# Side-chain replacements in an antibody Fv against an addiction module antidote protein

The target is an addiction module antidote protein from Pseudomonadota, with the sequence: MSYLPTEQDLTTQKFDVVEFLQTEEEMQFYLAEMLEEGTPDEIIQALNDIARARGIAQLAKDTGLGRESLYKTLSQGSKPRFETILSIIRALGMQLSTVPKQEVRIA

The starting antibody Fv is: VH: QVQLVQSGAEVKKPGASVKVSCKAFGYTFTLHPIHWVRQAPGQGLEWVGWIYNGSGKTRYAQKFQGRVTMTRDTSISTAYMELSRLRSDDTAVYYCARQKQRSSLELDSWGQGTMVTVSS VL: DIQMTQSPSSVSASVGDRVTIACQASQYVDNGLNWYQQRPGKAPQLLIYKASKLQSGVPSRFSGSGSGTDFTLTINSLQPEDFATYYCQQGYYSDVTFGGGTKLEIK

In silico complex, binder last:
């Protein structure tokens, strides 16, 4: 009787937000969500996720930063300078502004 | 305010299919996944799967692979779950729930539930 | 497949008591652990996300703690409206898993 593979190893895939980052608009809204309510580490993680979705090489070109510098700057636990964060935000076609905190209404 | 409104209760015979709808209000539908979770009478919560409403991408629990189809219609902000080849142990309340953020899988708004009864 | 084990399966307590509910994951889930309250005949409602963050509108008597595999929900001053079933849920992996539930009965 030949060997019967009746059981398959379960592979638990860690959730990866990049599955939900397919368009520039989705990346922009994701970053905006994290800027509004995220911790600094969550904001840095969001920039990392967007770089992965967009492509590190493309983001490096758009920001004028080196690929290795951008990769290191967005790694988990890094403390990037604000000017680096700002250049990435602008490369994504966004700008920073401030609004008073208030209840959000969605039409 | 975020609100999810589901279609009404269904009574089905074994072997039939059911399609439950979940209409979303108060947020940008295409930016949040919808999860489907069921609860048999007197039992706990069981995850069925999710659909990302932006792309239509889906992930189903292995137990339901081949029997469940999740779809959405972005023009009316509505998600659907269709379960085929129904059995008596599919009798449950089926909930839709919104994923709060794209980055994590917490479910911050739930529909009222749709009772699906499968009996002969 | 990731198993989420809740204990106890039920507990009886008096108004004003401190109640603790445990949830254990069979594999590492970092802080990707959420807690839900389900009152009889109602849909579940999110209480705690990312192990310890309180959902908007949830009373501060609820708190969550833990990381990795061992998590706790605490109600510090039990109120009559806290009569419900509580579920933990891991959201670290793409396949979402719920615990079996803990029914809290008010004496």

Numbering is sequential along each chain and follows no antibody scheme. All structures and outcomes here are computed predictions, and none is measured in a laboratory.

The site combines a target loop around T12 to F15 with helices that present aromatic residues (F20, F29, Y30) among acidic ones (E19, E26, E42). In the starting model, the heavy chain covers these aromatics and pairs its K57 with target E19. The light chain runs CDR-L3 along the target loop and directs CDR-L2 lysines toward target E42. Each mutant is made from the running best and compared with it, and a replacement is carried forward only if it comes out ahead.

## Heavy-chain S103W

Heavy-chain S103, in CDR-H3, rests against target Y30. With tryptophan here, computed binding is essentially unchanged. The indole also reaches target V17, E33 and M34, and further contacts appear in CDR-H1 and CDR-H2, so covering more surface does not by itself improve the prediction.

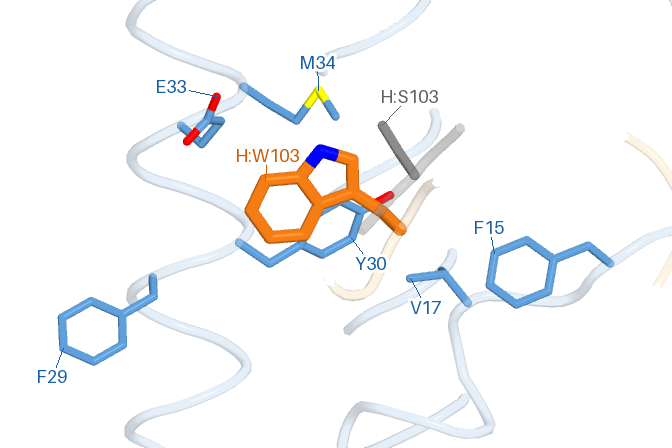
Heavy-chain S103W near target V17, Y30, E33 and M34, with the old side chain gray, the new one orange and target residues blue. Throughout, dashed lines are the polar contacts of just the one model drawn; only those that persist from model to model count as bonds in the text.

## Heavy-chain Y52W

In CDR-H2, heavy-chain Y52 lies against target F20 and E26, hydrogen bonding to E26 and to the F20 backbone. The tryptophan mutant comes out level in the prediction. It touches the same residues without the hydrogen bonds, which suggests that aromatic packing may be sufficient here.

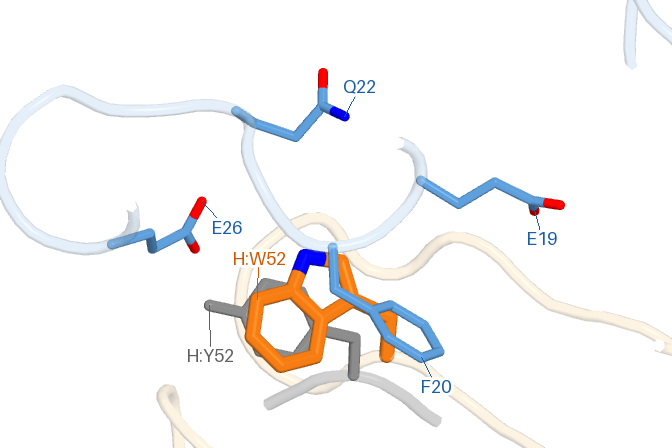
Heavy-chain Y52W with target E19, F20, Q22 and E26.

## Heavy-chain H32N

Heavy-chain H32, in CDR-H1, only grazes target E33. The predicted effect of asparagine is neutral. The new side chain has no lasting partner on the target, while heavy-chain W50 gains contact with target E19. The histidine's light touch probably contributes little.

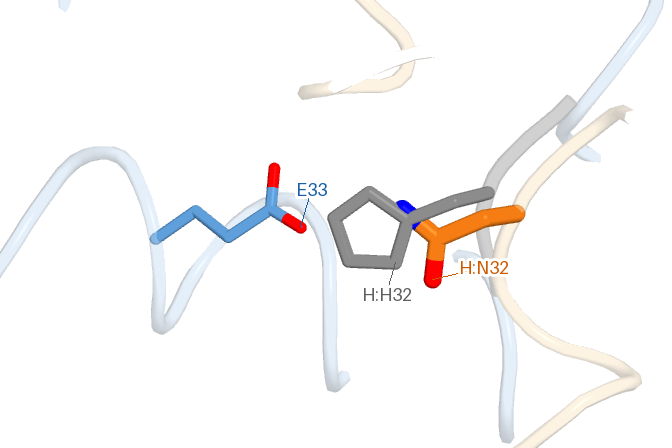
Heavy-chain H32N with target E33.

## Heavy-chain L31A

The neighboring heavy-chain L31 leans on the ring of target F29. Trimming it to alanine leaves computed binding about where it was. That contact disappears, and heavy-chain W50 again meets target E19. Either the leucine adds little or the adjustment elsewhere offsets its loss.

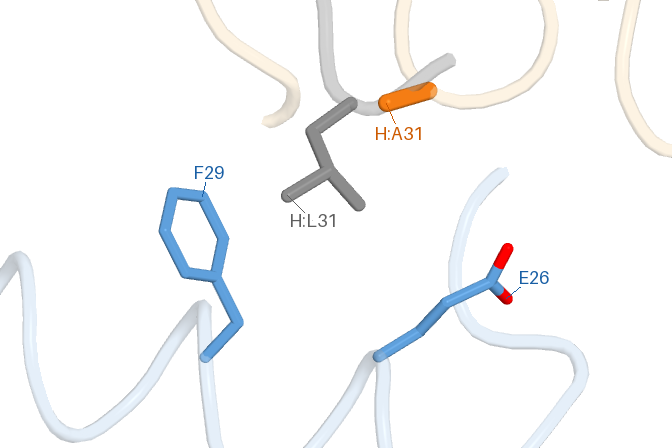
Heavy-chain L31A beside target E26 and F29.

## Heavy-chain E106F

Heavy-chain E106 sits in CDR-H3 without a persistent contact to the target. The phenylalanine mutant comes out ahead in the prediction and becomes the running best. The ring finds no target partner either, so contacts do not explain the gain. Removing a negative charge near an acidic site, or supporting the loop's shape, might contribute.

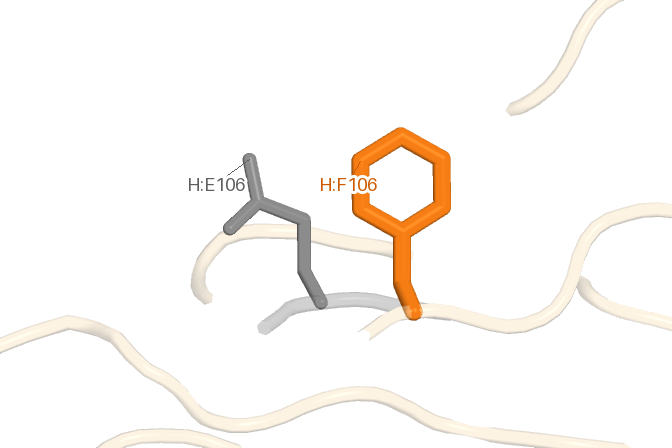
Heavy-chain E106F, with no target residue near enough to draw.

## Light-chain Y92F

Light-chain Y92, in CDR-L3, lies along target K14 and shares a main-chain hydrogen bond with target F15. Computed binding holds steady with phenylalanine. Both interactions survive, as expected if the ring and backbone do the work and the hydroxyl is dispensable.

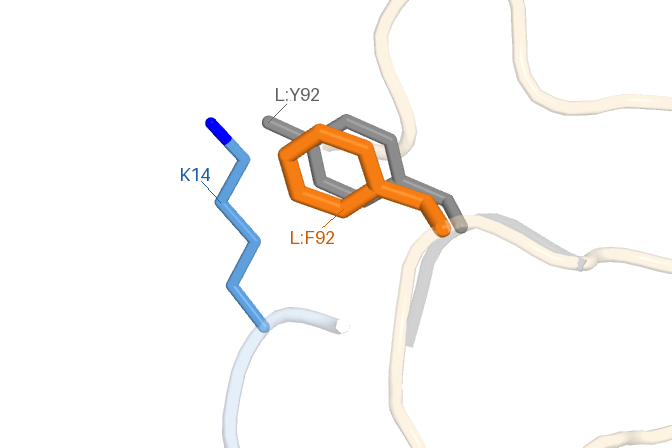
Light-chain Y92F beside target K14.

## Heavy-chain T30R

In CDR-H1, heavy-chain T30 makes only glancing contact with target E26. With arginine, computed binding goes up, and the replacement joins E106F in the running best. The new residue forms a salt bridge with target E25. Its long, positive side chain probably helps by reaching a carboxylate that threonine leaves unengaged.

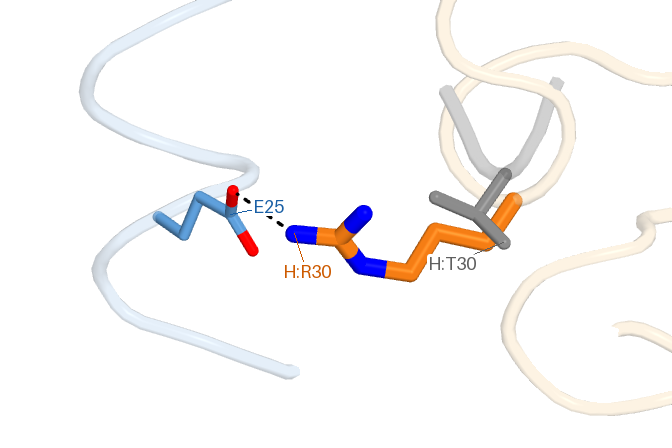
Heavy-chain T30R with target E25.

## Light-chain D95I

Light-chain D95, in CDR-L3, touches target T11 in the running best. Isoleucine has no appreciable predicted effect. It merely brushes T11, so this part of the loop seems to offer a hydrophobic side chain little to bury itself against.

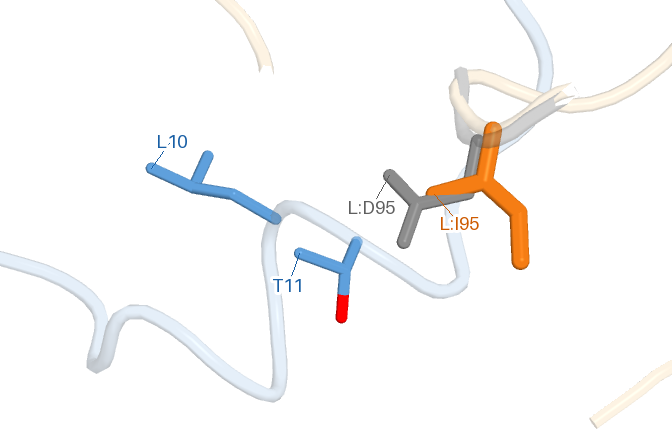
Light-chain D95I near target L10 and T11.

## Heavy-chain S103L

Heavy-chain S103 now contacts target V17 as well as Y30. The leucine mutant comes out behind in the prediction, and serine stays. Leucine keeps the same partners, but the salt bridge from heavy-chain K100 to target E37 is lost, possibly through a shift in CDR-H3. Size alone is an unlikely cause, since tryptophan is tolerated here, albeit in the starting design.

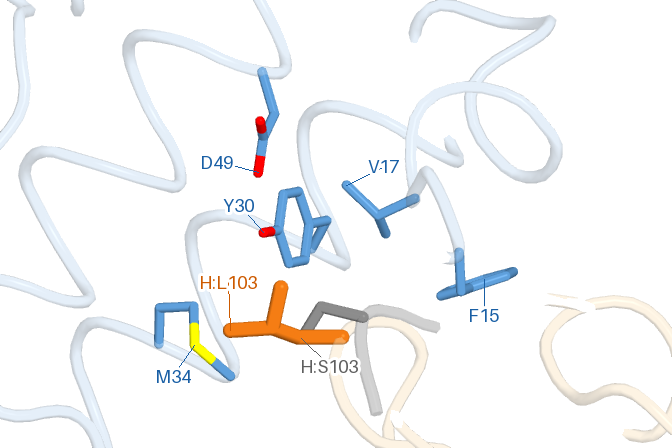
Heavy-chain S103L among target F15, V17, Y30 and M34.

## Heavy-chain R30D

Aspartate reverses the charge of heavy-chain R30, the partner of target E25. The predicted effect is negative, so arginine is retained. The short acid loses touch with the target, and a hydrogen bond gained between heavy-chain R102 and the target E26 backbone does not compensate. The broken salt bridge is the likely cause, perhaps with added repulsion.

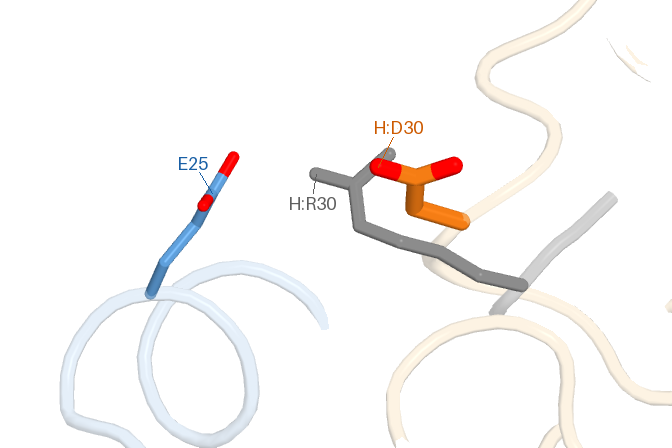
Heavy-chain R30D with target E25.

## Heavy-chain P33F

Heavy-chain P33, in CDR-H1, sits against target F20. Phenylalanine has a positive predicted effect and is carried forward with T30R+E106F. Its ring meets both F15 and F20 of the target. Nearby, heavy-chain L31, W50 and K57 gain contacts with target E26, F15 and F20, respectively. The larger side chain plausibly fills out an aromatic cluster spanning the interface.

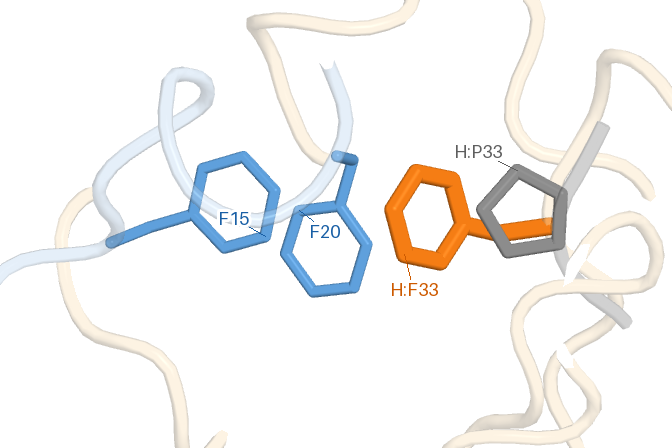
Heavy-chain P33F with target F15 and F20.

## Heavy-chain R102L

Heavy-chain R102, in CDR-H3, stretches across target E26, F29 and Y30. It hydrogen bonds to the target F20 backbone and, through its own backbone, to target E33. The leucine mutant draws level with the running best in the prediction. Leucine retains contact with target E26 and F29, light-chain Y49 gains a hydrogen bond to target E37, and heavy-chain W50 parts from target F15. Nonpolar bulk appears able to stand in for arginine.

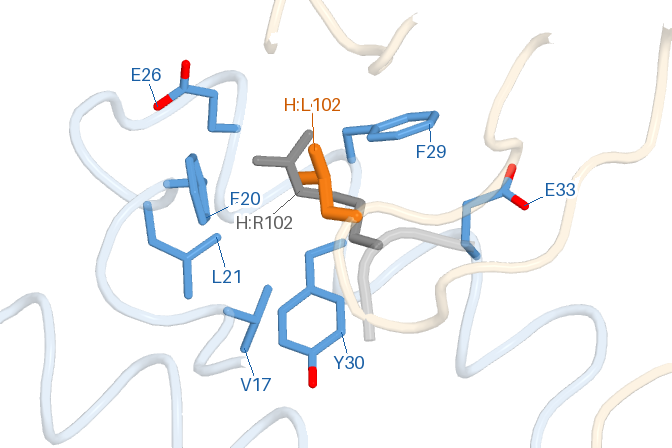
Heavy-chain R102L among target F20, E26, F29, Y30 and E33.

## Heavy-chain S55D

Heavy-chain S55, in CDR-H2, has no regular partner on the target. Computed binding stays much the same with aspartate, which is equally unengaged, although light-chain D1 and D95 pick up contacts with target T11. The added charge is probably tolerated because it lies outside the contact surface.

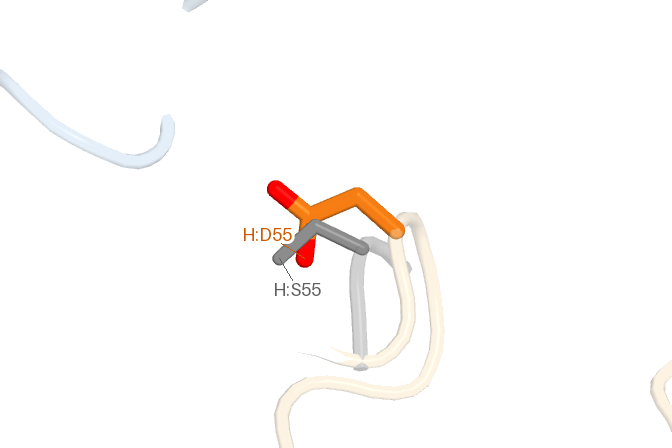
Heavy-chain S55D, with no target residue close enough to show.

## Heavy-chain R30K

Lysine offers a different basic group in place of heavy-chain R30, which pairs with target E25. The mutant is neither ahead nor behind in the prediction, so arginine remains. The salt bridge persists, and light-chain I2 gains contact with target T12. Taken with threonine and aspartate, this suggests that the position needs reach and positive charge, which either base supplies.

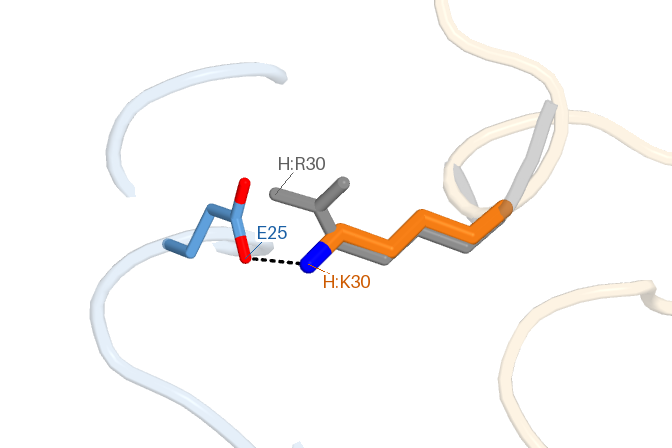
Heavy-chain R30K with target E25.

## Heavy-chain R102G

Glycine removes the side chain that heavy-chain R102 lays over target E26, F29 and Y30. Computed binding goes down, and the replacement is dropped. Only faint contacts remain at this position, and heavy-chain W50, Y52 and S103 lose their packing against target F15, E26 and V17, respectively. Since leucine is tolerated, lost bulk or a more flexible loop is a likelier cause than lost charge.

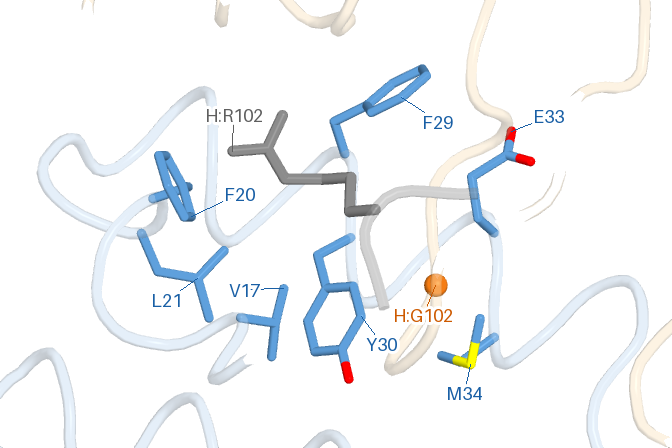
Heavy-chain R102G among target V17, F20, F29, Y30 and M34.

## Light-chain Y93V

Light-chain Y93, in CDR-L3, covers target T12, Q13 and K14. The predicted effect of valine is negligible. It still meets T12 and Q13, though the main-chain hydrogen bond from light-chain S94 to target Q13 is lost, as is the contact of heavy-chain W50 with target F15. A smaller side chain seems adequate here.

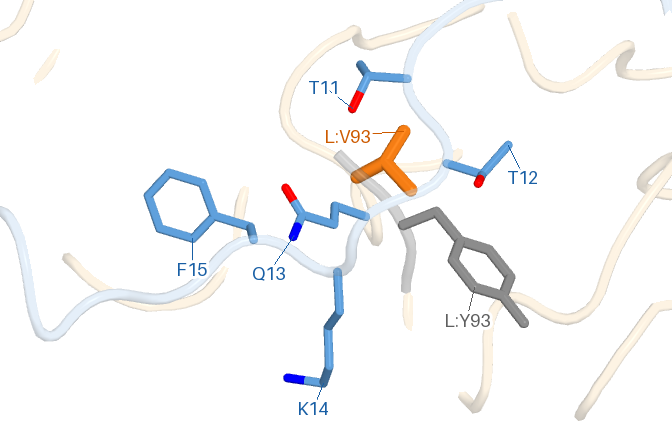
Light-chain Y93V along target T11 to F15.

## Heavy-chain R59H

In CDR-H2, heavy-chain R59 touches target Q8 and hydrogen bonds to the backbone of target D9. With histidine, computed binding scarcely moves. The shorter side chain maintains neither interaction, implying that these contacts near the target's N terminus count for little.

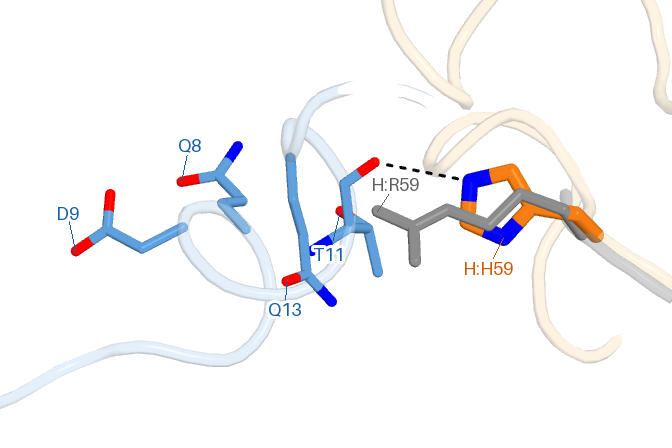
Heavy-chain R59H near target Q8, D9, T11 and Q13.

## Heavy-chain T30R+P33F+E106F

The best design overall carries heavy-chain T30R+P33F+E106F. It comes out far ahead of the starting design in the prediction, and its interface is modelled with confidence.

Its sequence is: VH: QVQLVQSGAEVKKPGASVKVSCKAFGYTFRLHFIHWVRQAPGQGLEWVGWIYNGSGKTRYAQKFQGRVTMTRDTSISTAYMELSRLRSDDTAVYYCARQKQRSSLFLDSWGQGTMVTVSS VL: DIQMTQSPSSVSASVGDRVTIACQASQYVDNGLNWYQQRPGKAPQLLIYKASKLQSGVPSRFSGSGSGTDFTLTINSLQPEDFATYYCQQGYYSDVTFGGGTKLEIK

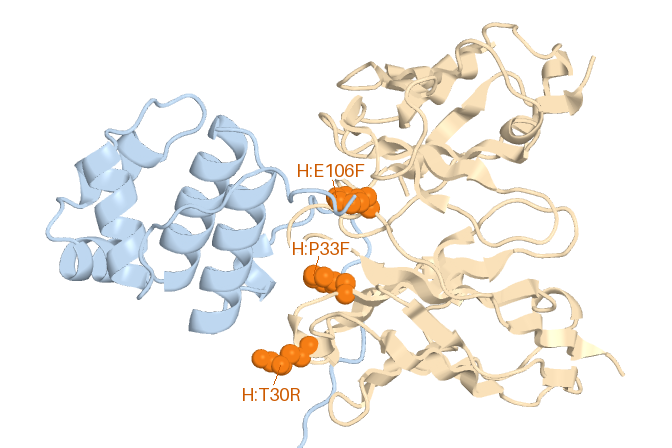
The final complex, with the target pale blue, the Fv pale orange and the side chains of heavy-chain T30R+P33F+E106F as orange spheres.

## What the target wants from a binder

The predictions favor a binder that fills the space around the target's aromatic residues. Phenylalanine at heavy-chain 33 joins heavy-chain W50 against target F15 and F20, with either tyrosine or tryptophan alongside at heavy-chain 52. Heavy-chain 102 needs a substantial side chain over target E26 and F29, where arginine and leucine serve about equally. Phenylalanine is also preferred to glutamate at heavy-chain 106, although it makes no lasting contact.

Around this core, the predictions favor positive charge facing the target's glutamates, most clearly arginine or lysine at heavy-chain 30 opposite E25. The final model also pairs heavy-chain K57 with target E19, heavy-chain K100 with target E37, and light-chain K50 and K53 with target E42, though no mutant replaces these lysines. Light-chain 92 to 94 hold the target loop partly through backbone hydrogen bonds and allow some side-chain variation.

The choices to avoid are aspartate at heavy-chain 30, glycine at heavy-chain 102 and leucine at heavy-chain 103, where serine suffices and the wider contact made by tryptophan brings no predicted gain.